Researcher: The target is a flavodoxin-like domain-containing protein from Candidatus Methanofastidiosa.

Target sequence: MKVCILYDSKFGTGKTCMEYLGSIIQDKGNDVDIYSVKEIKPDSVPDADLYIFSAPTHLANVSGKMKGFLKKIENKEGKRYSVITTCMAPDKSSATETMEKILNEKGMKRAVQSIKIRVKELKGPAEEYSKEQLKDLAKELMEELGD

Starting antibody Fv: VH: QVQLPESGPRLVKPSETLSLTCSVSGESISRGMNRWTWIRQHPGKGLEWIGNISRTEFAYYSPSLKTRLTISIDTSKNQFYLRLNSATAADTAVYYCARRGALIIHPNRAIQAISVWGQGTTVTVSS VL: DIVMTQSPLSLPVTPGEPASISCRSSQSVVDRDGRNLLDWYLQKPGQSPQLLIYLASNRVSGVPDRFSGSGSGTYFTLKISRVEAEDVGVYYCMQNLQYPYTFGQGTKVEIK

The two are predicted to dock like this:
Amino acid sequence: MKVCILYDSKFGTGKTCMEYLGSIIQDKGNDVDIYSVKEIKPDSVPDADLYIFSAPTHLANVSGKMKGFLKKIENKEGKRYSVITTCMAPDKSSATETMEKILNEKGMKRAVQSIKIRVKELKGPAEEYSKEQLKDLAKELMEELGD
Amino acid sequence: QVQLPESGPRLVKPSETLSLTCSVSGESISRGMNRWTWIRQHPGKGLEWIGNISRTEFAYYSPSLKTRLTISIDTSKNQFYLRLNSATAADTAVYYCARRGALIIHPNRAIQAISVWGQGTTVTVSS
Amino acid sequence: DIVMTQSPLSLPVTPGEPASISCRSSQSVVDRDGRNLLDWYLQKPGQSPQLLIYLASNRVSGVPDRFSGSGSGTYFTLKISRVEAEDVGVYYCMQNLQYPYTFGQGTKVEIK
Repeated sequence: MKVCILYDSKFGTGKTCMEYLGSIIQDKGNDVDIYSVKEIKPDSVPDADLYIFSAPTHLANVSGKMKGFLKKIENKEGKRYSVITTCMAPDKSSATETMEKILNEKGMKRAVQSIKIRVKELKGPAEEYSKEQLKDLAKELMEELGD
Repeated sequence: QVQLPESGPRLVKPSETLSLTCSVSGESISRGMNRWTWIRQHPGKGLEWIGNISRTEFAYYSPSLKTRLTISIDTSKNQFYLRLNSATAADTAVYYCARRGALIIHPNRAIQAISVWGQGTTVTVSS
Repeated sequence: DIVMTQSPLSLPVTPGEPASISCRSSQSVVDRDGRNLLDWYLQKPGQSPQLLIYLASNRVSGVPDRFSGSGSGTYFTLKISRVEAEDVGVYYCMQNLQYPYTFGQGTKVEIK
């Protein structure tokens, strides 16, 4: 299938995680595109079977760049999505819920439960178990979307 | 600047294992969504893609070589490897390592392409 | 496997004149987004291959505009509007759609 990963990353941790996830998905025979929301316009997002959105959280909020990007997405009704956030305090963050709300309002459908990746410090790195979280996510996505 | 020097024995006896190393510099192989690639070129002939590997250690192989071919990666050494068992004279070639990865070619777009190549190393399989 | 067939295999040219190389695939190299996953390489004498054209028609940065690619589906053309001495070498098309990635046989361009 075709997978499009769209990320915002302030310090590179989110980018690194999405590159790792993209490699796992590619290993299973899928076509994967990856874009920074700083570098692609919402109306230029290619067609895909699955859209993966990743953004950092600061003080429990989703990044303003990702939030603005999601509000401008068009013509994705019925498309499947997954949300991943990076944060220092996952239990205190509402960023995934904010992103899900916007995506659901655009008519998109969540493919699997959103995940929160804990980072050790504001600038990273992600916790070592984040690789296992991303492997598990990829497995769930492949099972949900038919391999 | 990314460089991909190939190294290994230049002469291999028939039935022995052909082993090559690609040492990646200027970029970490533990980052990105790259597939680290082996391509060979027989004397006086064209290019043949033979396999690749990602940083997750999952490899793809050319069907014609799959039963004899192992590609591996060591992210701690920033290297990836080729092993071709039961070598024959037909395996005599120039071997290239290469990177298939994102090519950033205009704003808001990236494609996957084999765009960075090593210098190649000649391996001869002969008695 | 997708078989890539180039024509001609040998192309002697006079400097300043145009050159044209065709590449045909045994099946479509178009992805679901309508992109033609066909790349062109040049291997100059004594060098490794270098990517010239990606997605059938897009020049890599630094490639002179005398090189142009065209075509779609199963038939593609690389043109050099005015061949220069530095353009000699072997040109390969490659399909970038699916494993195993496959190259054409190569077209040797040389000055006659």

Modeller: All structures and effects discussed here come from computation, not from experiment.

Researcher: Take H:T56S/H:A110D, numbering sequentially along each chain, with H: for heavy, L: for light and no prefix for the target. What do these residues touch, and how does the mutant fare?

Modeller: The starting antibody has no reliable pose, so their contacts are unknown. The pair is expected to hurt. The mutant cannot be placed with confidence either, and the start remains the parent sequence.

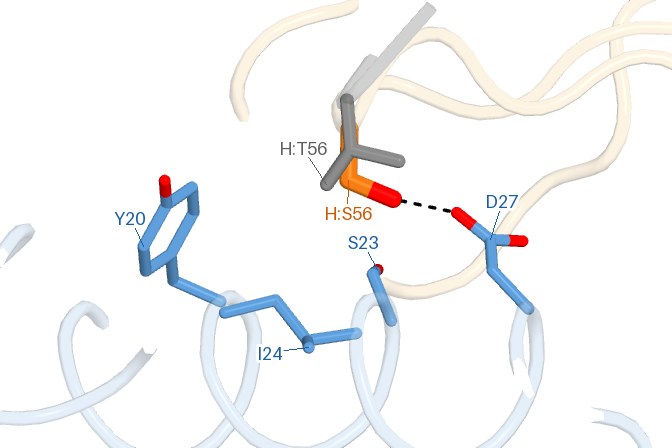
H:T56S near target Y20, S23, I24 and D27, with the old side chain gray, the new one orange and target residues blue. The close-ups each come from a single predicted structure, whose polar contacts are dashed; the description keeps to bonds found in a majority of the models.

Researcher: What about H:F58R/H:R109K, in CDR-H2 and CDR-H3?

Modeller: Again the old residues have no known partners. This mutant is predicted to weaken binding and is dropped. Its pose is too uncertain to suggest why.

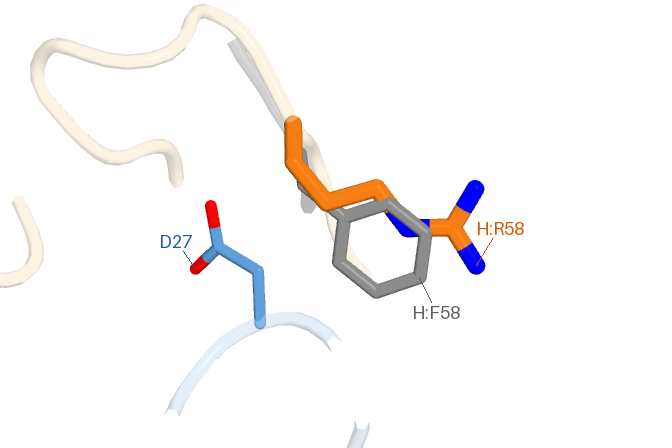
H:F58R beside target D27.

Researcher: And L:R32D, a charge reversal in CDR-L1?

Modeller: The arginine's surroundings are undefined. The mutation is predicted to be deleterious, with no dependable contacts to explain it, so the parent sequence stands.

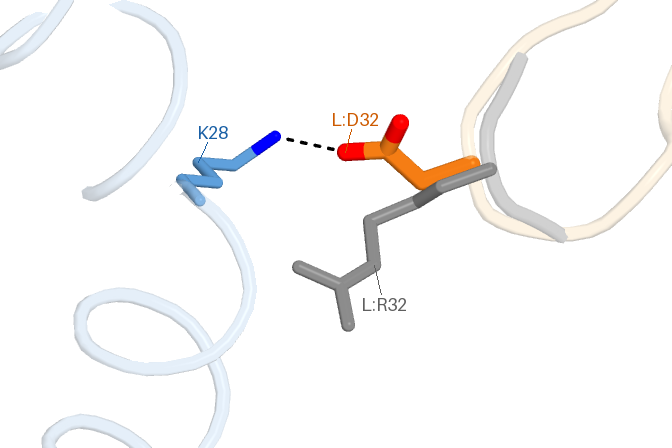
L:R32D near target K28, with the old binder laid onto the new pose.

Researcher: What does H:R55Q do in CDR-H2?

Modeller: This arginine also has no assignable contacts. Replacing it is predicted to strengthen binding greatly, and the mutant becomes the parent sequence. A defined pose emerges, in which H:Q55 rests against Y20 and hydrogen-bonds to S23 on a target helix. A shorter, neutral amide probably fits this spot better than a long, charged side chain.

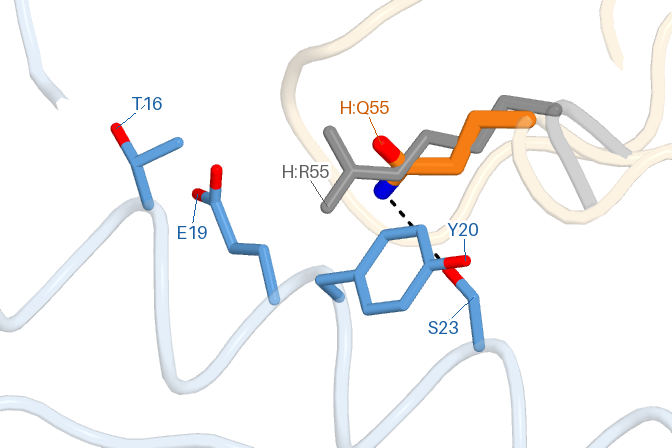
H:R55Q with target T16, E19, Y20 and S23.

Researcher: How about H:G32R/H:R35Y in CDR-H1?

Modeller: The backbone of H:G32 hydrogen-bonds to E19, and H:R35 forms a salt bridge with D27. The mutant is predicted to destabilize the complex severely and is rejected. No reliable pose survives. Tyrosine cannot replace the charge pairing, and arginine may crowd the glycine's position, but the two effects cannot be separated.

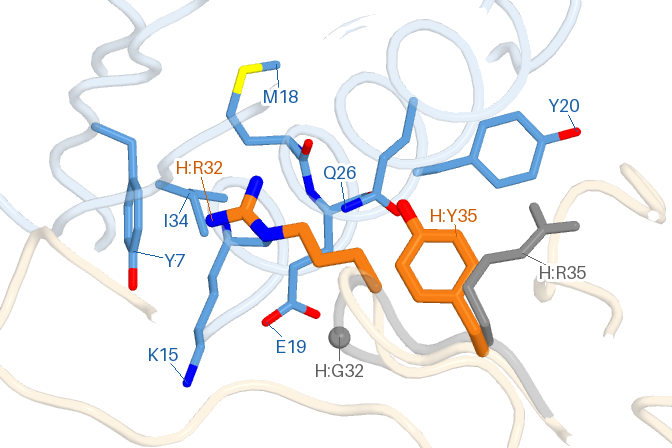
H:G32R/H:R35Y laid onto the earlier design's pose, near target residues including E19, Y20 and Q26.

Researcher: What happens with H:Q55R/H:F58H/H:A113P/L:V60A?

Modeller: H:Q55 holds Y20 and S23, H:F58 lies against D27, and the other two make no lasting contact. The set is expected to hurt badly, so we keep the parent sequence. The pose becomes uncertain. Restoring arginine at H:55 is the natural suspect, given its earlier effect, though the others may contribute.

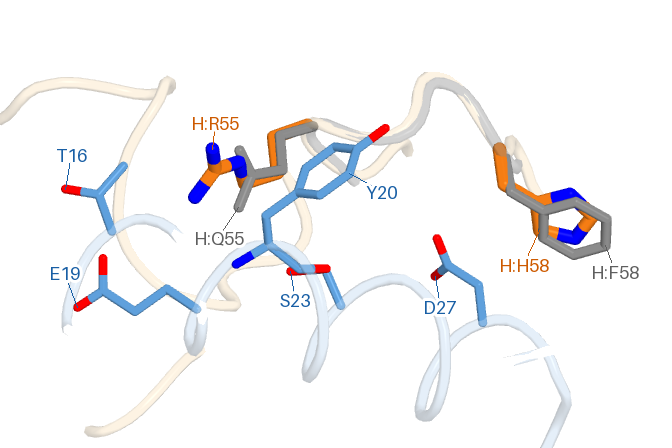
H:Q55R and H:F58H with target T16, E19, Y20, S23 and D27.

Researcher: And H:R31K/H:G32F/H:Q55R/H:F58Y?

Modeller: H:R31 touches and hydrogen-bonds to T16, while the others meet E19, Y20, S23 and D27 as before. This combination is predicted to diminish binding sharply and is discarded. It has no trustworthy pose. Arginine at H:55 and bulk at H:32 are both plausible causes, and the result says little about the two conservative swaps.

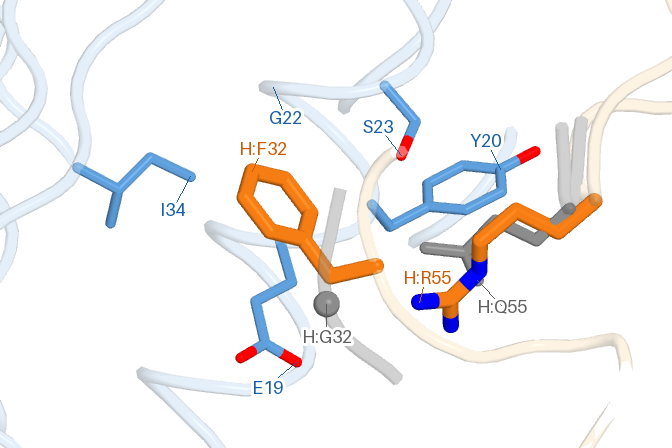
H:Q55R and H:G32F with target E19, Y20, G22, S23 and I34.

Researcher: What does H:F58I do alone?

Modeller: The phenylalanine leans on D27. Isoleucine is predicted to weaken binding and is not kept. It still touches D27, but H:T56 no longer packs against that residue, and H:R31 lets go of T16. A flat ring may support the arrangement along the helix better than a branched side chain.

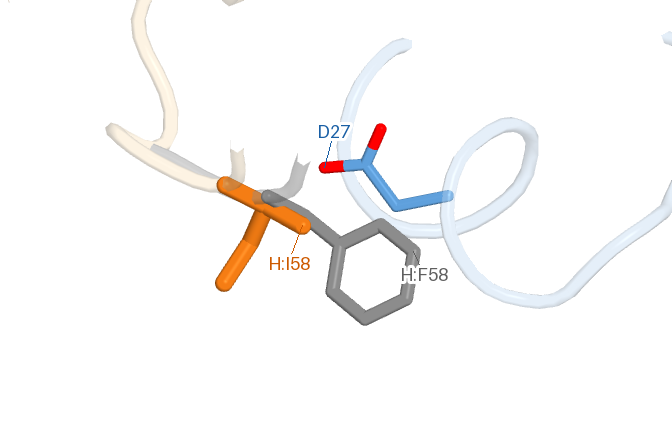
H:F58I against target D27.

Researcher: How does H:Y60R/H:I104R fare?

Modeller: H:Y60 hydrogen-bonds to the backbone of D27, while H:I104 in CDR-H3 has no stable partner. The pair is predicted to be beneficial and gives the new parent sequence. H:R60 preserves the backbone bond, H:R104 forms a salt bridge with target D33, and L:R35 no longer sits close to the similarly charged K2. Added positive charge plausibly suits this acidic surface, although neither mutation is tested alone.

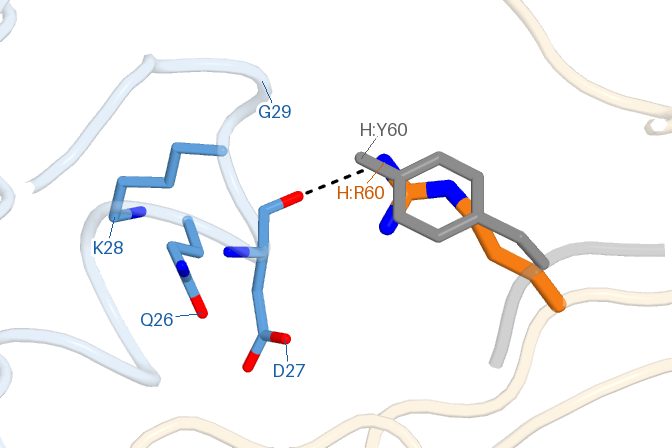
H:Y60R with target Q26, D27, K28 and G29.

Researcher: What about H:S30L/H:M33Q/H:Q55M/H:R104N?

Modeller: H:S30 grazes T16, and H:M33 nestles between helix and strand, touching E19, G22, Q26, V32, D33 and I34. H:Q55 meets Y20 and S23, and H:R104 pairs with D33. The mutant is predicted to be strongly deleterious and is set aside. Its placement is unreliable. It puts an amide in a partly hydrophobic niche and removes a hydrogen-bonding group and a charge, any of which could matter.

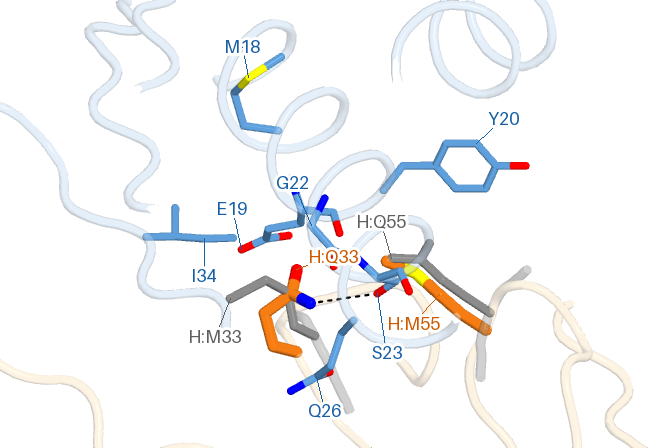
H:M33Q and H:Q55M among target residues including E19, Y20, G22, S23, Q26 and I34.

Researcher: And H:Q55R/H:Q112K?

Modeller: H:Q55 has its Y20 and S23 contacts, and H:Q112 only brushes Q26. Together the mutations are expected to hurt a great deal, leaving the parent sequence in place. H:K112 does form salt bridges with D31 and D33 and a bond to the V32 backbone, and the H:M33 backbone gains a bond to Q26. However, H:R55 keeps Y20 without the S23 bond, and H:T56 loses I24. The disturbance along the helix seems to outweigh the new polar contacts.

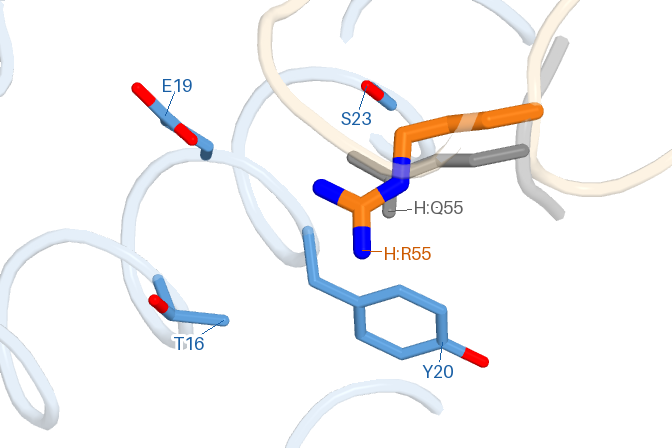
H:Q55R with target T16, E19, Y20 and S23.

Researcher: What is the effect of H:T56I/L:D33E?

Modeller: H:T56 sits against Y20, S23 and I24 and hydrogen-bonds to D27. L:D33 forms a salt bridge with K2. The pair is predicted to destabilize the complex markedly and is not adopted. Isoleucine keeps the packing but has no hydroxyl for D27, while the longer glutamate loses K2 and lies near the negative D31. H:M33 also loses Q26, and H:N108 loses I40. Either mutation could be responsible.

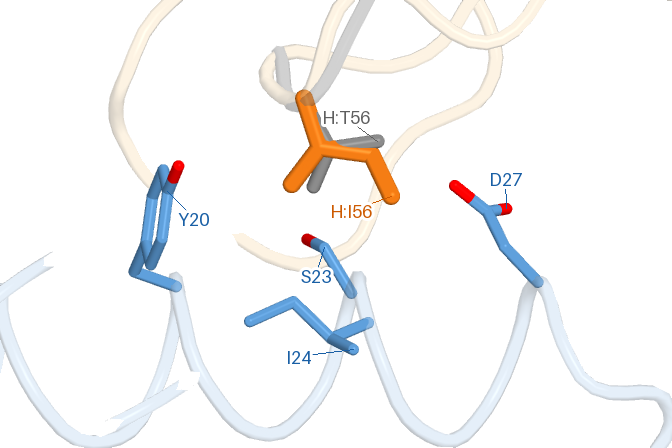
H:T56I with target Y20, S23, I24 and D27.

Researcher: How about H:F58Y/H:A102T/H:A110S/L:Y101F?

Modeller: H:F58 rests on D27, and the H:A110 backbone hydrogen-bonds to target D33. The other two have no persistent contact. This set is predicted to boost binding and becomes the parent sequence. H:Y58 keeps a ring on D27, H:S110 bonds to D33 through its side chain, and H:T102 and L:F101 still lack partners. A small hydroxyl suits a carboxylate and may explain the gain, but the credit belongs to the set.

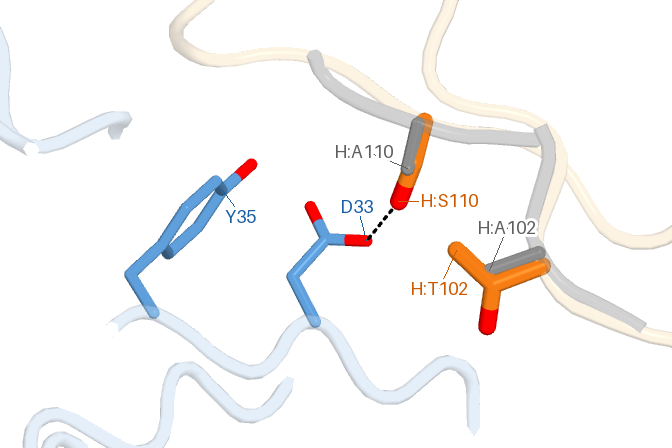
H:A110S and H:A102T near target D33 and Y35.

Researcher: What does H:M33L do?

Modeller: The methionine now contacts G22, Q26, V32 and I34. Leucine is predicted to be neutral, so the parent sequence keeps methionine. H:L33 retains G22, V32 and I34 and trades Q26 for E19, suggesting that the niche accepts either hydrophobic side chain.

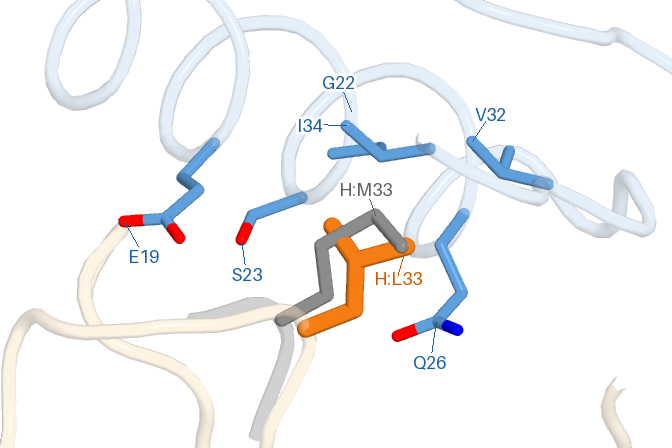
H:M33L with target E19, G22, S23, Q26, V32 and I34.

Researcher: And H:S54K/H:R109D?

Modeller: H:S54 hydrogen-bonds to D27, and the H:R109 backbone bonds to Y35. The mutant is predicted to weaken binding drastically and is rejected. It has no dependable pose. Lysine may be too long for the serine's place despite its complementary charge, and aspartate may be repelled by the acidic surface.

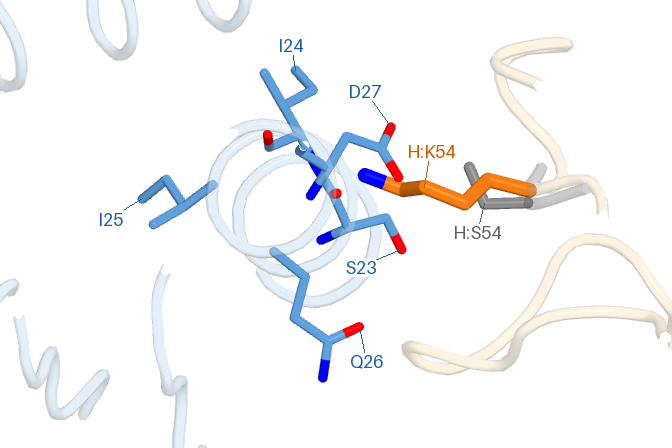
H:S54K laid onto the earlier design's pose, near target S23, I24, I25, Q26 and D27.

Researcher: Which design is best overall?

Modeller: The one carrying H:R55Q/H:F58Y/H:Y60R/H:A102T/H:I104R/H:A110S/L:Y101F. It is predicted to bind far more strongly than the start, with a confidently modelled interface.

Its sequence is: VH: QVQLPESGPRLVKPSETLSLTCSVSGESISRGMNRWTWIRQHPGKGLEWIGNISQTEYARYSPSLKTRLTISIDTSKNQFYLRLNSATAADTAVYYCARRGTLRIHPNRSIQAISVWGQGTTVTVSS VL: DIVMTQSPLSLPVTPGEPASISCRSSQSVVDRDGRNLLDWYLQKPGQSPQLLIYLASNRVSGVPDRFSGSGSGTYFTLKISRVEAEDVGVYYCMQNLQYPFTFGQGTKVEIK

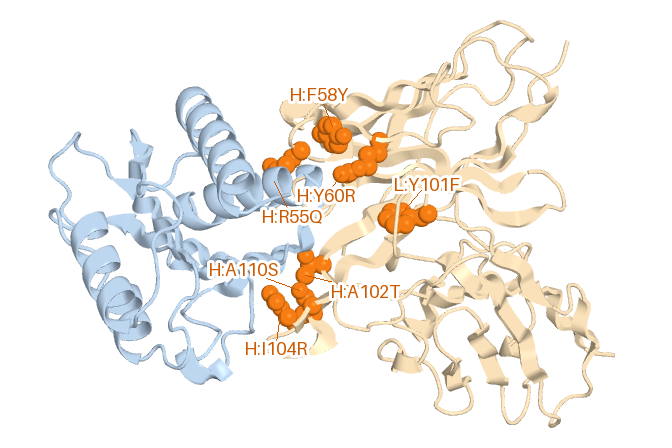
The whole final complex, with the target pale blue, the binder pale orange and side chains that differ from the start as orange spheres.

Researcher: What does this target want from a binder?

Modeller: The predictions favor a close fit along the helix from E19 to D27. The clearest preference is glutamine over arginine at H:55, facing Y20 and S23. D27 is a hub, served by small hydroxyls at H:54 and H:56, arginines at H:35 and H:60, and an aromatic ring at H:58. Glycine at H:32 lies close to E19, and methionine or leucine at H:33 fills the niche by V32 and I34.

Along the neighboring strand, the favored design uses hydrogen bonds: H:S110 to D33, and the backbones of H:N108 and H:R109 to Y35. H:N108 also reaches I40 and S44, while H:R104 now meets the I34 backbone and Y35 instead of D33. The light chain supplies charge pairs, L:R32 with D49, L:R35 with D31 and L:D33 with K2, though that aspartate also lies near D31.

On single-mutation evidence, the predictions disfavor arginine at H:55, isoleucine at H:58 and aspartate at L:32. From combined mutants, they more tentatively warn against bulk at H:32 or H:54, a polar residue at H:33, acids at H:109 or H:110, a longer acid at L:33, and giving up the polar contacts to D27.